A tryptophan sits in a loop of bacterial L-rhamnose mutarotase, amid helices that expose alanines and charged side chains. This patch of the enzyme is the target for a 92-residue minibinder. Every structure and binding outcome here is a computed prediction, and none comes from experiment.

Target sequence: MTRVCFTLQVDPAKLDAYREAHAAVWPEMLRALADTGWHDYRLFLRPDGLLVGILETEDFAAAQEAMARTEVNARWQAAMAGFFPSLGEARPDQGMVVLDQVFHLEEQLG

Starting binder sequence: SFYAEQARKTFGRLIAQIERTYKEGDYDNYGDYLYLFLDQLVASKKDGLISEEAVREYNSRFLSFLAIYIEGSDDEKLIEKLKRRFEEEIAS

Modelled complex:
């Protein structure tokens, strides 16, 4: 398992609608995430629209590729596209900026 | 079922937000919530989470909300997206 952290930018004018969209995500979407290797997956939203995603996965590139093949993800990305105007025509799942881990306490504790 | 109950609660919240934003004159957020309502309707119908009677009732609610949005909003792109998606995914 590897910890992954990424960012996206949500339209600051649409934060409440973005929160509403995630209050009860579609069951088929939840299942697809679980089945394609997205574990302990959490999204955090800053008031200016910075979105931070954190998860554990065996291989993030493989998890993204597997998710991209699902029909439910195609529907979900289309539904979410209006929240990410800075991406233009790019899908949100293709615009993630993956961050480098610079510190992990338990790794240094031994 | 758990997911059917969650769908019902989600429709309730979305209706409340559409009604609230209408009262506030906030057609930008109204439009966003209306699109989410349509998303939820498409997903819930596809997944069998709501009855055919509920589908018919939510279809009627969507069209009523859309009529209000068309009269109050200048966002022609979102209006066209809403109309096209409803016709393709629900009315077909």
């Amino acid at each position: 398992m590897t910890r992954v952290c990424f960012t996206l930018q949500v339209d600051p004018a649409k934060l409440d609608a973005y929160r509403e969209a995630h209050a009860a995500v579609w069951p088929e979407m939840l299942r697809a995430l679980a089945d394609t290797g997205w574990h302990d997956y959490r999204l955090f939203l800053r008031p200016d629209g910075l979105l931070v995603g954190i998860l554990e996965t065996e291989d993030f590139a493989a998890a993204q590729e597997a998710m991209a093949r699902t029909e439910v993800n195609a529907r979900w990305q289309a539904a979410m596209a209006g929240f990410f105007p800075s991406l233009g025509e790019a899908r949100p799942d293709q615009g993630m900026v993956v961050l480098d881990q610079v510190f992990h306490l338990e790794e240094q504790l031994g | 079922s758990f997911y059917a109950e969650q769908a019902r609660k989600t429709f309730g919240r979305l209706i409340a937000q559409i009604e609230r934003t209408y009262k506030e004159g906030d057609y930008d957020n109204y439009g966003d919530y209306l699109y989410l309502f349509l998303d939820q309707l498409v997903a819930s119908k596809k997944d069998g989470l709501i009855s055919e009677e509920a589908v018919r009732e939510y279809n009627s609610r969507f069209l009523s909300f859309l009529a209000i949005y068309i009269e109050g909003s200048d966002d022609e792109k979102l209006i066209e997206k809403l109309k096209r998606r409803f016709e393709e995914e629900i009315a077909s």

All substitutions are in the binder. Each mutant is compared with the baseline, the best design so far, which at first is the starting sequence.

Q: Binder Q6, in helix 1, only grazes target A24. In the computational model, does Q6->I tighten or loosen the complex?

A: It loosens the modelled complex, so Q6 stays. The isoleucine cannot be placed reliably, which leaves the loss without a structural explanation.

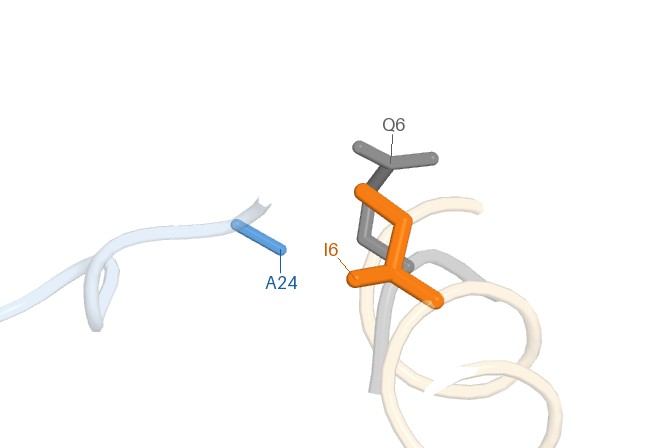
Q6->I near target A24, with the old side chain in gray, the new one in orange and the target's residues in blue. Here and below, any dashes link polar atoms that lie close in one sampled model; the text follows the consensus of the predictions, so the two can differ.

Q: Binder D39, in helix 2, rests against target W26 and A79. Would D39->F hurt the binder's grip?

A: No, it is predicted to improve it greatly, and this mutant becomes the baseline. F39 keeps both contacts and adds target A78, whose backbone also gains a hydrogen bond from binder Y35. Burying a carboxylate against tryptophan and alanine is costly, so an aromatic ring probably suits this nonpolar patch much better.

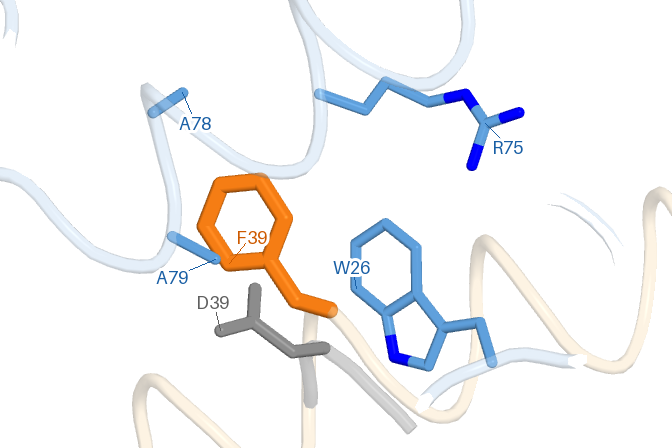
D39->F with target W26, R75, A78 and A79.

Q: Binder Y35, in helix 2, now has that hydrogen bond to target A78 and lies against A79. Is predicted binding better after Y35->N, or not?

A: Better, yes, and by a wide margin, so N35 joins F39 in the baseline. The asparagine loses the hydrogen bond and hardly reaches A79, so the contacts do not explain the gain. Perhaps the bulky tyrosine hinders the fit one helical turn from F39.

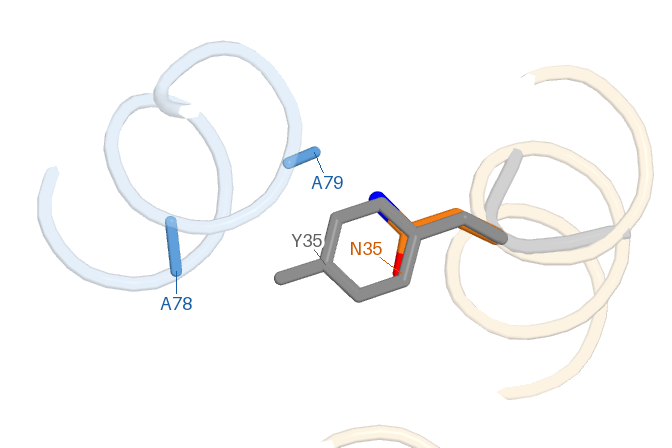
Y35->N beside target A78 and A79.

Q: Binder F39 covers target W26, A78 and A79. What verdict describes the predicted binding consequence of F39->Q?

A: Decline. It is a steep one, and F39 stays. Glutamine retains only A79, although binder Q6 now meets target A24 and binder K81 hydrogen-bonds to the backbone of target A78. A flexible polar amide seems a poor replacement for a ring against the tryptophan.

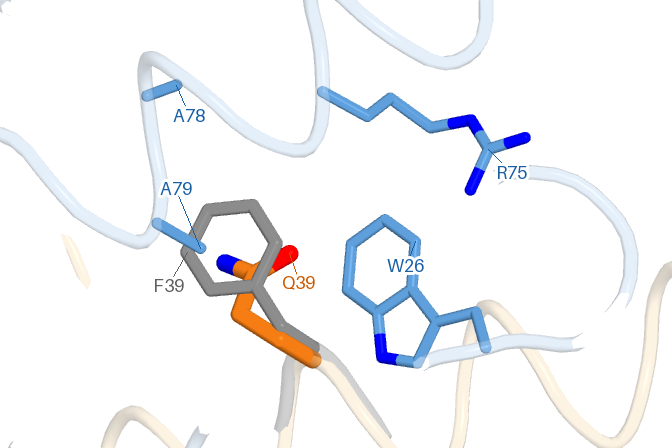
F39->Q with target W26, R75, A78 and A79.

Q: Isoleucine is nonpolar, like the binder phenylalanine that touches target W26, A78 and A79. How does F39->I change predicted affinity?

A: It lowers it sharply, and the baseline stands. I39 reaches only A79, while target A17 trades its contact with binder Y33 for one with binder D32. Hydrophobicity alone appears insufficient, as this shorter, branched side chain misses the tryptophan.

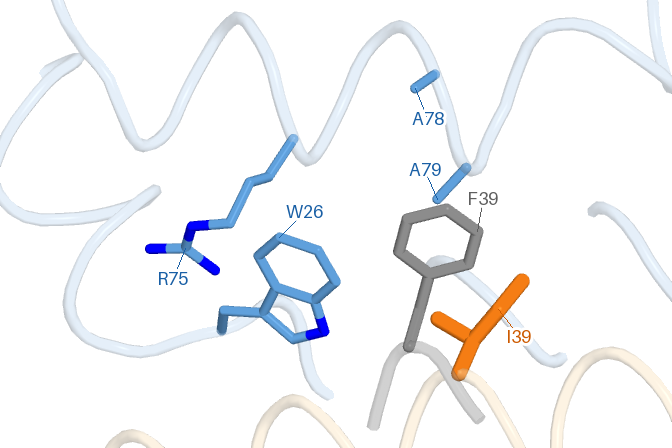
F39->I with target W26, R75, A78 and A79.

Q: Binder Y3, in helix 1, leans on target P27. Does Y3->M leave binding unchanged?

A: No, predicted binding goes down, and Y3 is kept. Methionine still touches P27, and binder R13 adds packing against target E20. Aromatic rings often stack well on proline, so the difference may lie in the quality of the contact.

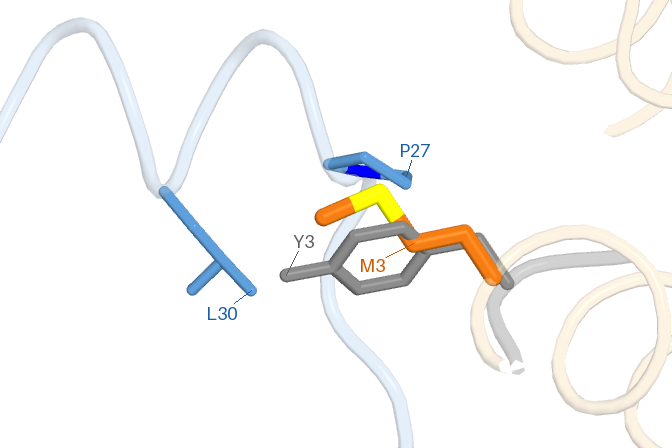
Y3->M near target P27 and L30.

Q: Binder R13, in helix 1, forms a salt bridge with target E20. Does R13->A tighten or loosen the modelled complex?

A: It loosens it greatly, so R13 remains. Alanine scarcely reaches E20, and neighbouring binder L14 loses its contact with that glutamate too. The arginine probably supplies both charge attraction and an anchor for this stretch of helix.

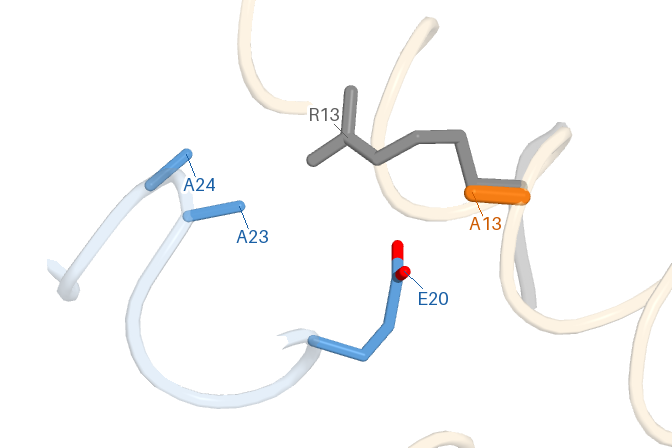
R13->A with target E20, A23 and A24.

Q: The ring of binder F39 spans target W26, A78 and A79. Would F39->L hurt the binder's grip?

A: Yes, it is expected to weaken binding substantially, and F39 is retained. Leucine touches W26 and A79 but misses A78, and binder L36 loses target A17. New binder contacts from Q6 to target A24, R13 to target E20 and K46 to target E28, the last a salt bridge, do not compensate. Simply reaching W26 seems insufficient, since aspartate does that too; the broad, flat ring probably matters.

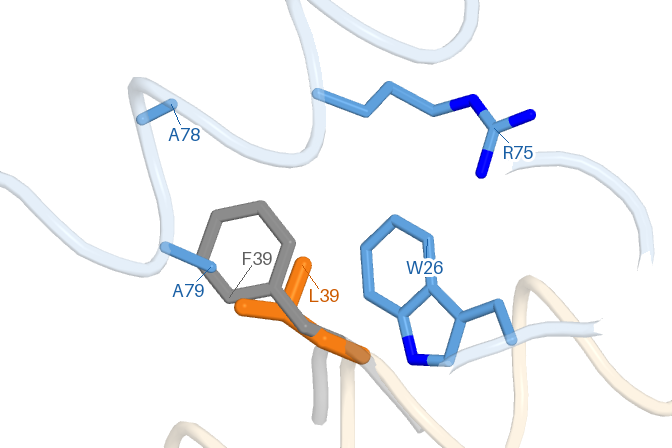
F39->L with target W26, R75, A78 and A79.

Q: Binder D32, in helix 2, lies against K14 in a target loop and forms a salt bridge with it. Is predicted binding better after D32->Y, or not?

A: Not. It is much worse, and D32 stays. Tyrosine touches target K14, G82 and F83 and hydrogen-bonds to the G82 backbone. Binder N29 bonds to the backbone of target A13, and binder Q6 and R13 gain packing, while binder L36 loses target A17. The lost charge pair probably outweighs all the additions.

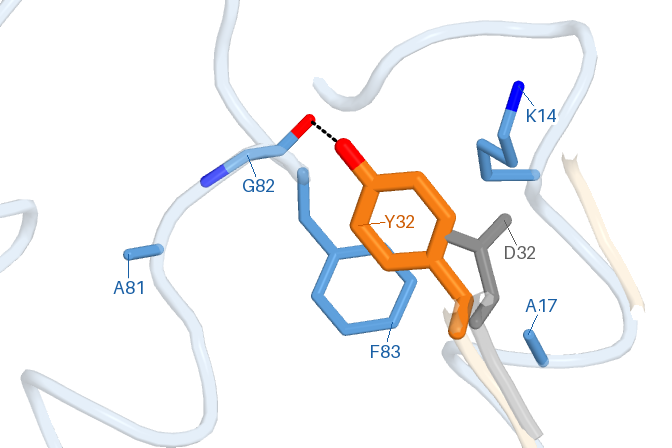
D32->Y with target K14, A17, A81, G82 and F83.

Q: Binder N29, in helix 2, just brushes target A13 and K14. What is the computed effect of N29->W on binding?

A: Decline. The drop is large, and the substitution is set aside. There is no dependable placement for the tryptophan, so crowding against the target loop is only a guess at the cause.

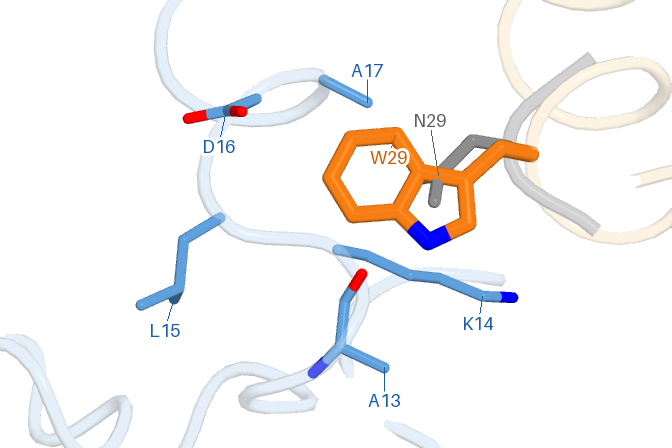
N29->W near target A13, K14, L15, D16 and A17.

Q: Binder K46, in helix 2, runs alongside target R75, bringing positive charges close together. How does K46->Q change affinity?

A: It lowers the predicted affinity, so K46 stays. Glutamine removes the like-charge pairing and hydrogen-bonds to R75, but gives up the packing. The long hydrocarbon stem of lysine may be worth more than that bond, or its charge may suit the nearby target E28 and E71.

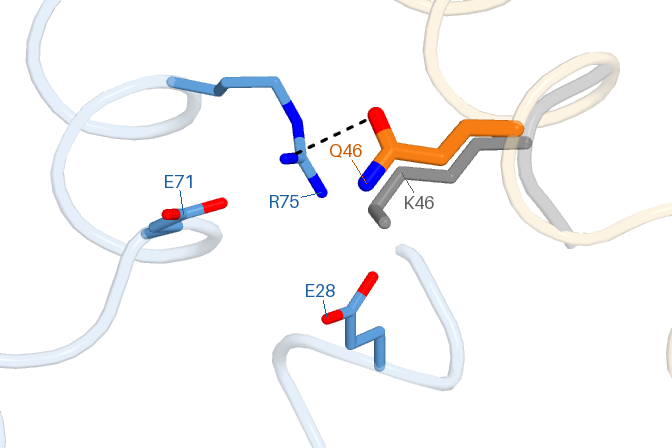
K46->Q with target E28, E71 and R75.

Q: Binder A43, in helix 2, sets its methyl group against target W26. Does A43->G leave binding unchanged?

A: No, computed binding falls a long way, and A43 is kept. Glycine loses W26 and only skims target R75. Binder L49 loses target P27, and binder K46 exchanges its packing on R75 for a salt bridge with target E71. Removing the methyl probably leaves a gap beside the tryptophan, and glycine may also destabilize the helix.

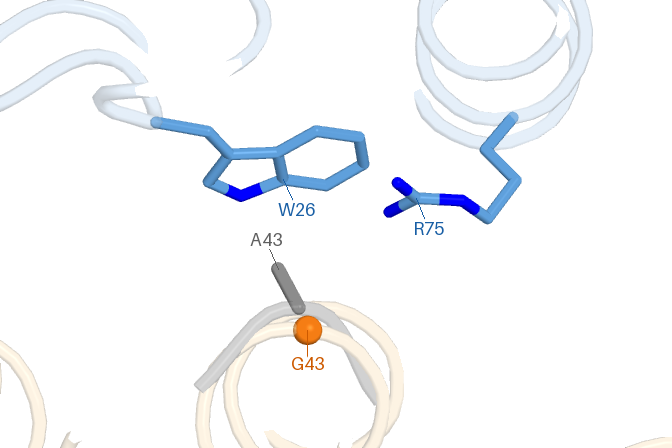
A43->G beside target W26 and R75.

Q: Binder K46 lies against target R75 despite their matching charges. In the model, does K46->Y tighten or loosen the complex?

A: It loosens it, and the baseline holds. Tyrosine keeps the contact with R75, and binder D47 is no longer close to the like charge of target E28, so the contacts offer no clear cause. Both neutral replacements fare worse, which suggests that lysine's charge is useful here.

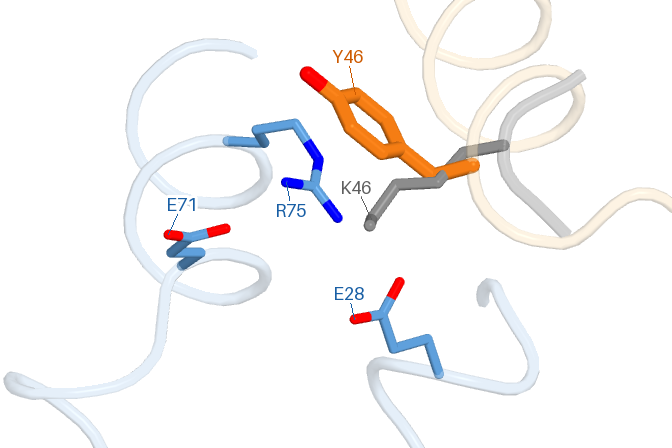
K46->Y with target E28, E71 and R75.

Q: Binder Y33, in helix 2, sits against target A17 and E20. Would Y33->F hurt the binder's grip?

A: No, predicted binding holds about steady, and Y33 remains in the baseline. Phenylalanine keeps both contacts and also touches target D16. The ring seems to do most of the work, with little owed to the hydroxyl.

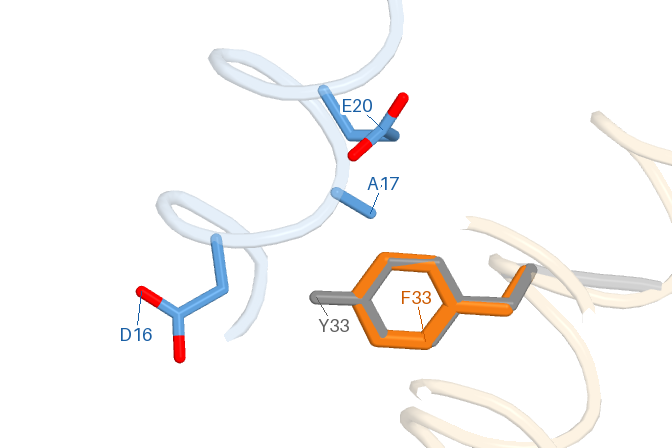
Y33->F with target D16, A17 and E20.

Q: Binder N29 has only a glancing contact with target A13 and K14. Is predicted binding better after N29->L, or not?

A: Not better; it is about the same, so N29 stays. Leucine touches those residues just as lightly, while binder Q6 and R13 gain packing on target A24 and E20, respectively. This peripheral position seems to tolerate a medium-sized side chain, though not the bulk of tryptophan.

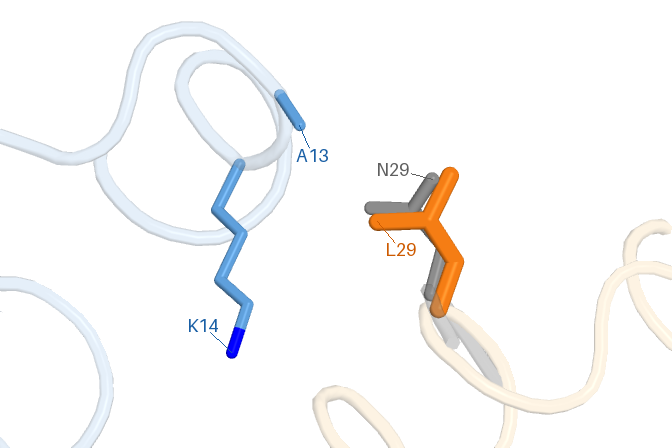
N29->L near target A13 and K14.

Q: Binder D47, in helix 2, places its negative charge near that of target E28. Which word sums up the predicted effect of D47->E on binding?

A: Improvement. E47 enters the baseline alongside N35 and F39. It is still near the charge of E28, but now packs against that residue and forms a salt bridge with target R31. Binder Q6 and R13 also settle against target A24 and E20. The extra methylene probably lets the same charge reach a positive partner.

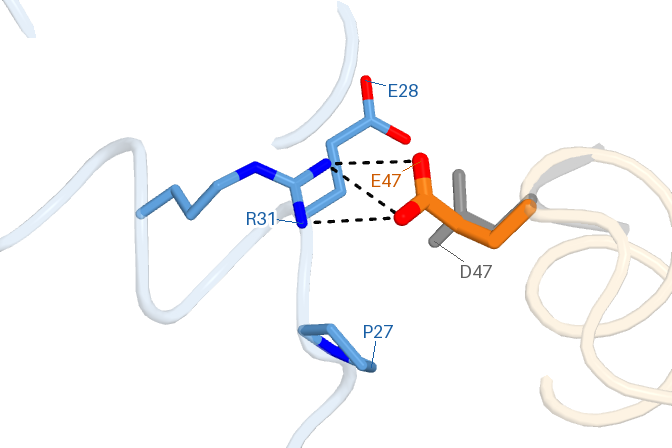
D47->E with target P27, E28 and R31.

Q: In this baseline, binder Y33 touches target A17 and E20 and hydrogen-bonds to the A17 backbone. How does Y33->R change affinity?

A: It is predicted to lower it, so Y33 is kept. Arginine retains only the packing on A17 and makes no salt bridge with the nearby acids, though binder Q17 gains a hydrogen bond to target E20. Since phenylalanine is tolerated here, losing the aromatic ring is the likely cost.

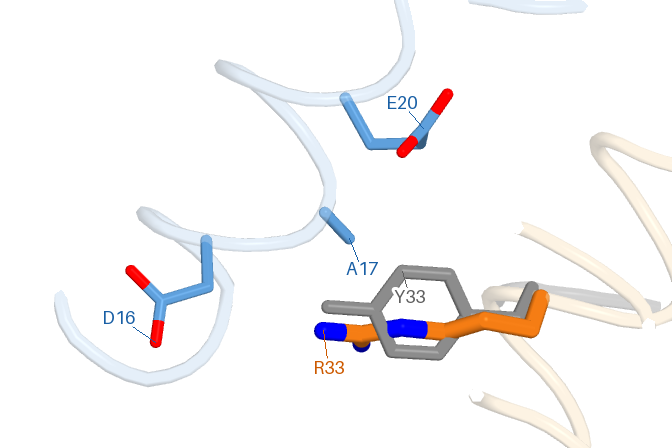
Y33->R with target D16, A17 and E20.

The best design overall is Y35->N + D39->F + D47->E. Its interface is modelled with confidence, and its predicted binding is far better than that of the starting binder.

Final binder sequence: SFYAEQARKTFGRLIAQIERTYKEGDYDNYGDYLNLFLFQLVASKKEGLISEEAVREYNSRFLSFLAIYIEGSDDEKLIEKLKRRFEEEIAS

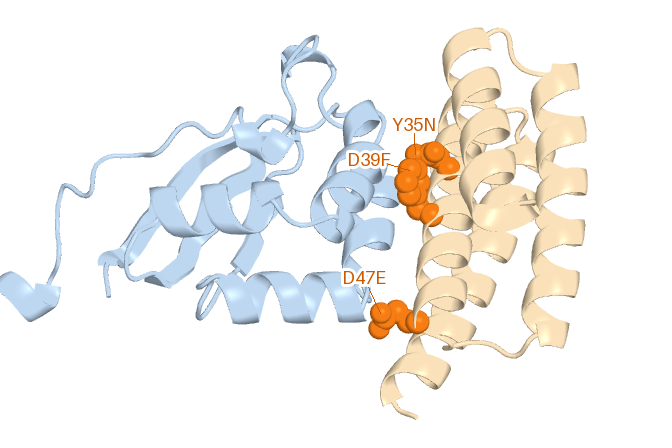
The whole final complex, with the target in pale blue, the binder in pale orange and the side chains that differ from the start as orange spheres.

For this target, the predictions favor close nonpolar packing around W26. The binder supplies it with phenylalanine at position 39, which also covers target A78 and A79, and alanine at 43. Aromatic rings are also preferred at binder position 3, against target P27, and at 33, against target A17 and E20. With F39 present, asparagine does much better than tyrosine at binder position 35. Binder L14, L36 and L49 add further packing, though no mutant tests them.

Around that core, the predictions favor salt bridges from binder R13 to target E20, binder D32 to target K14, and binder E47 to target R31. Lysine is preferred at binder position 46 even beside target R75. The binder changes they disfavor are polar or aliphatic replacements at 39, glycine at 43, tryptophan at 29, isoleucine at 6, loss of the rings at 3 and 33, and loss of charge at 13, 32 or 46, even when the replacement makes new contacts.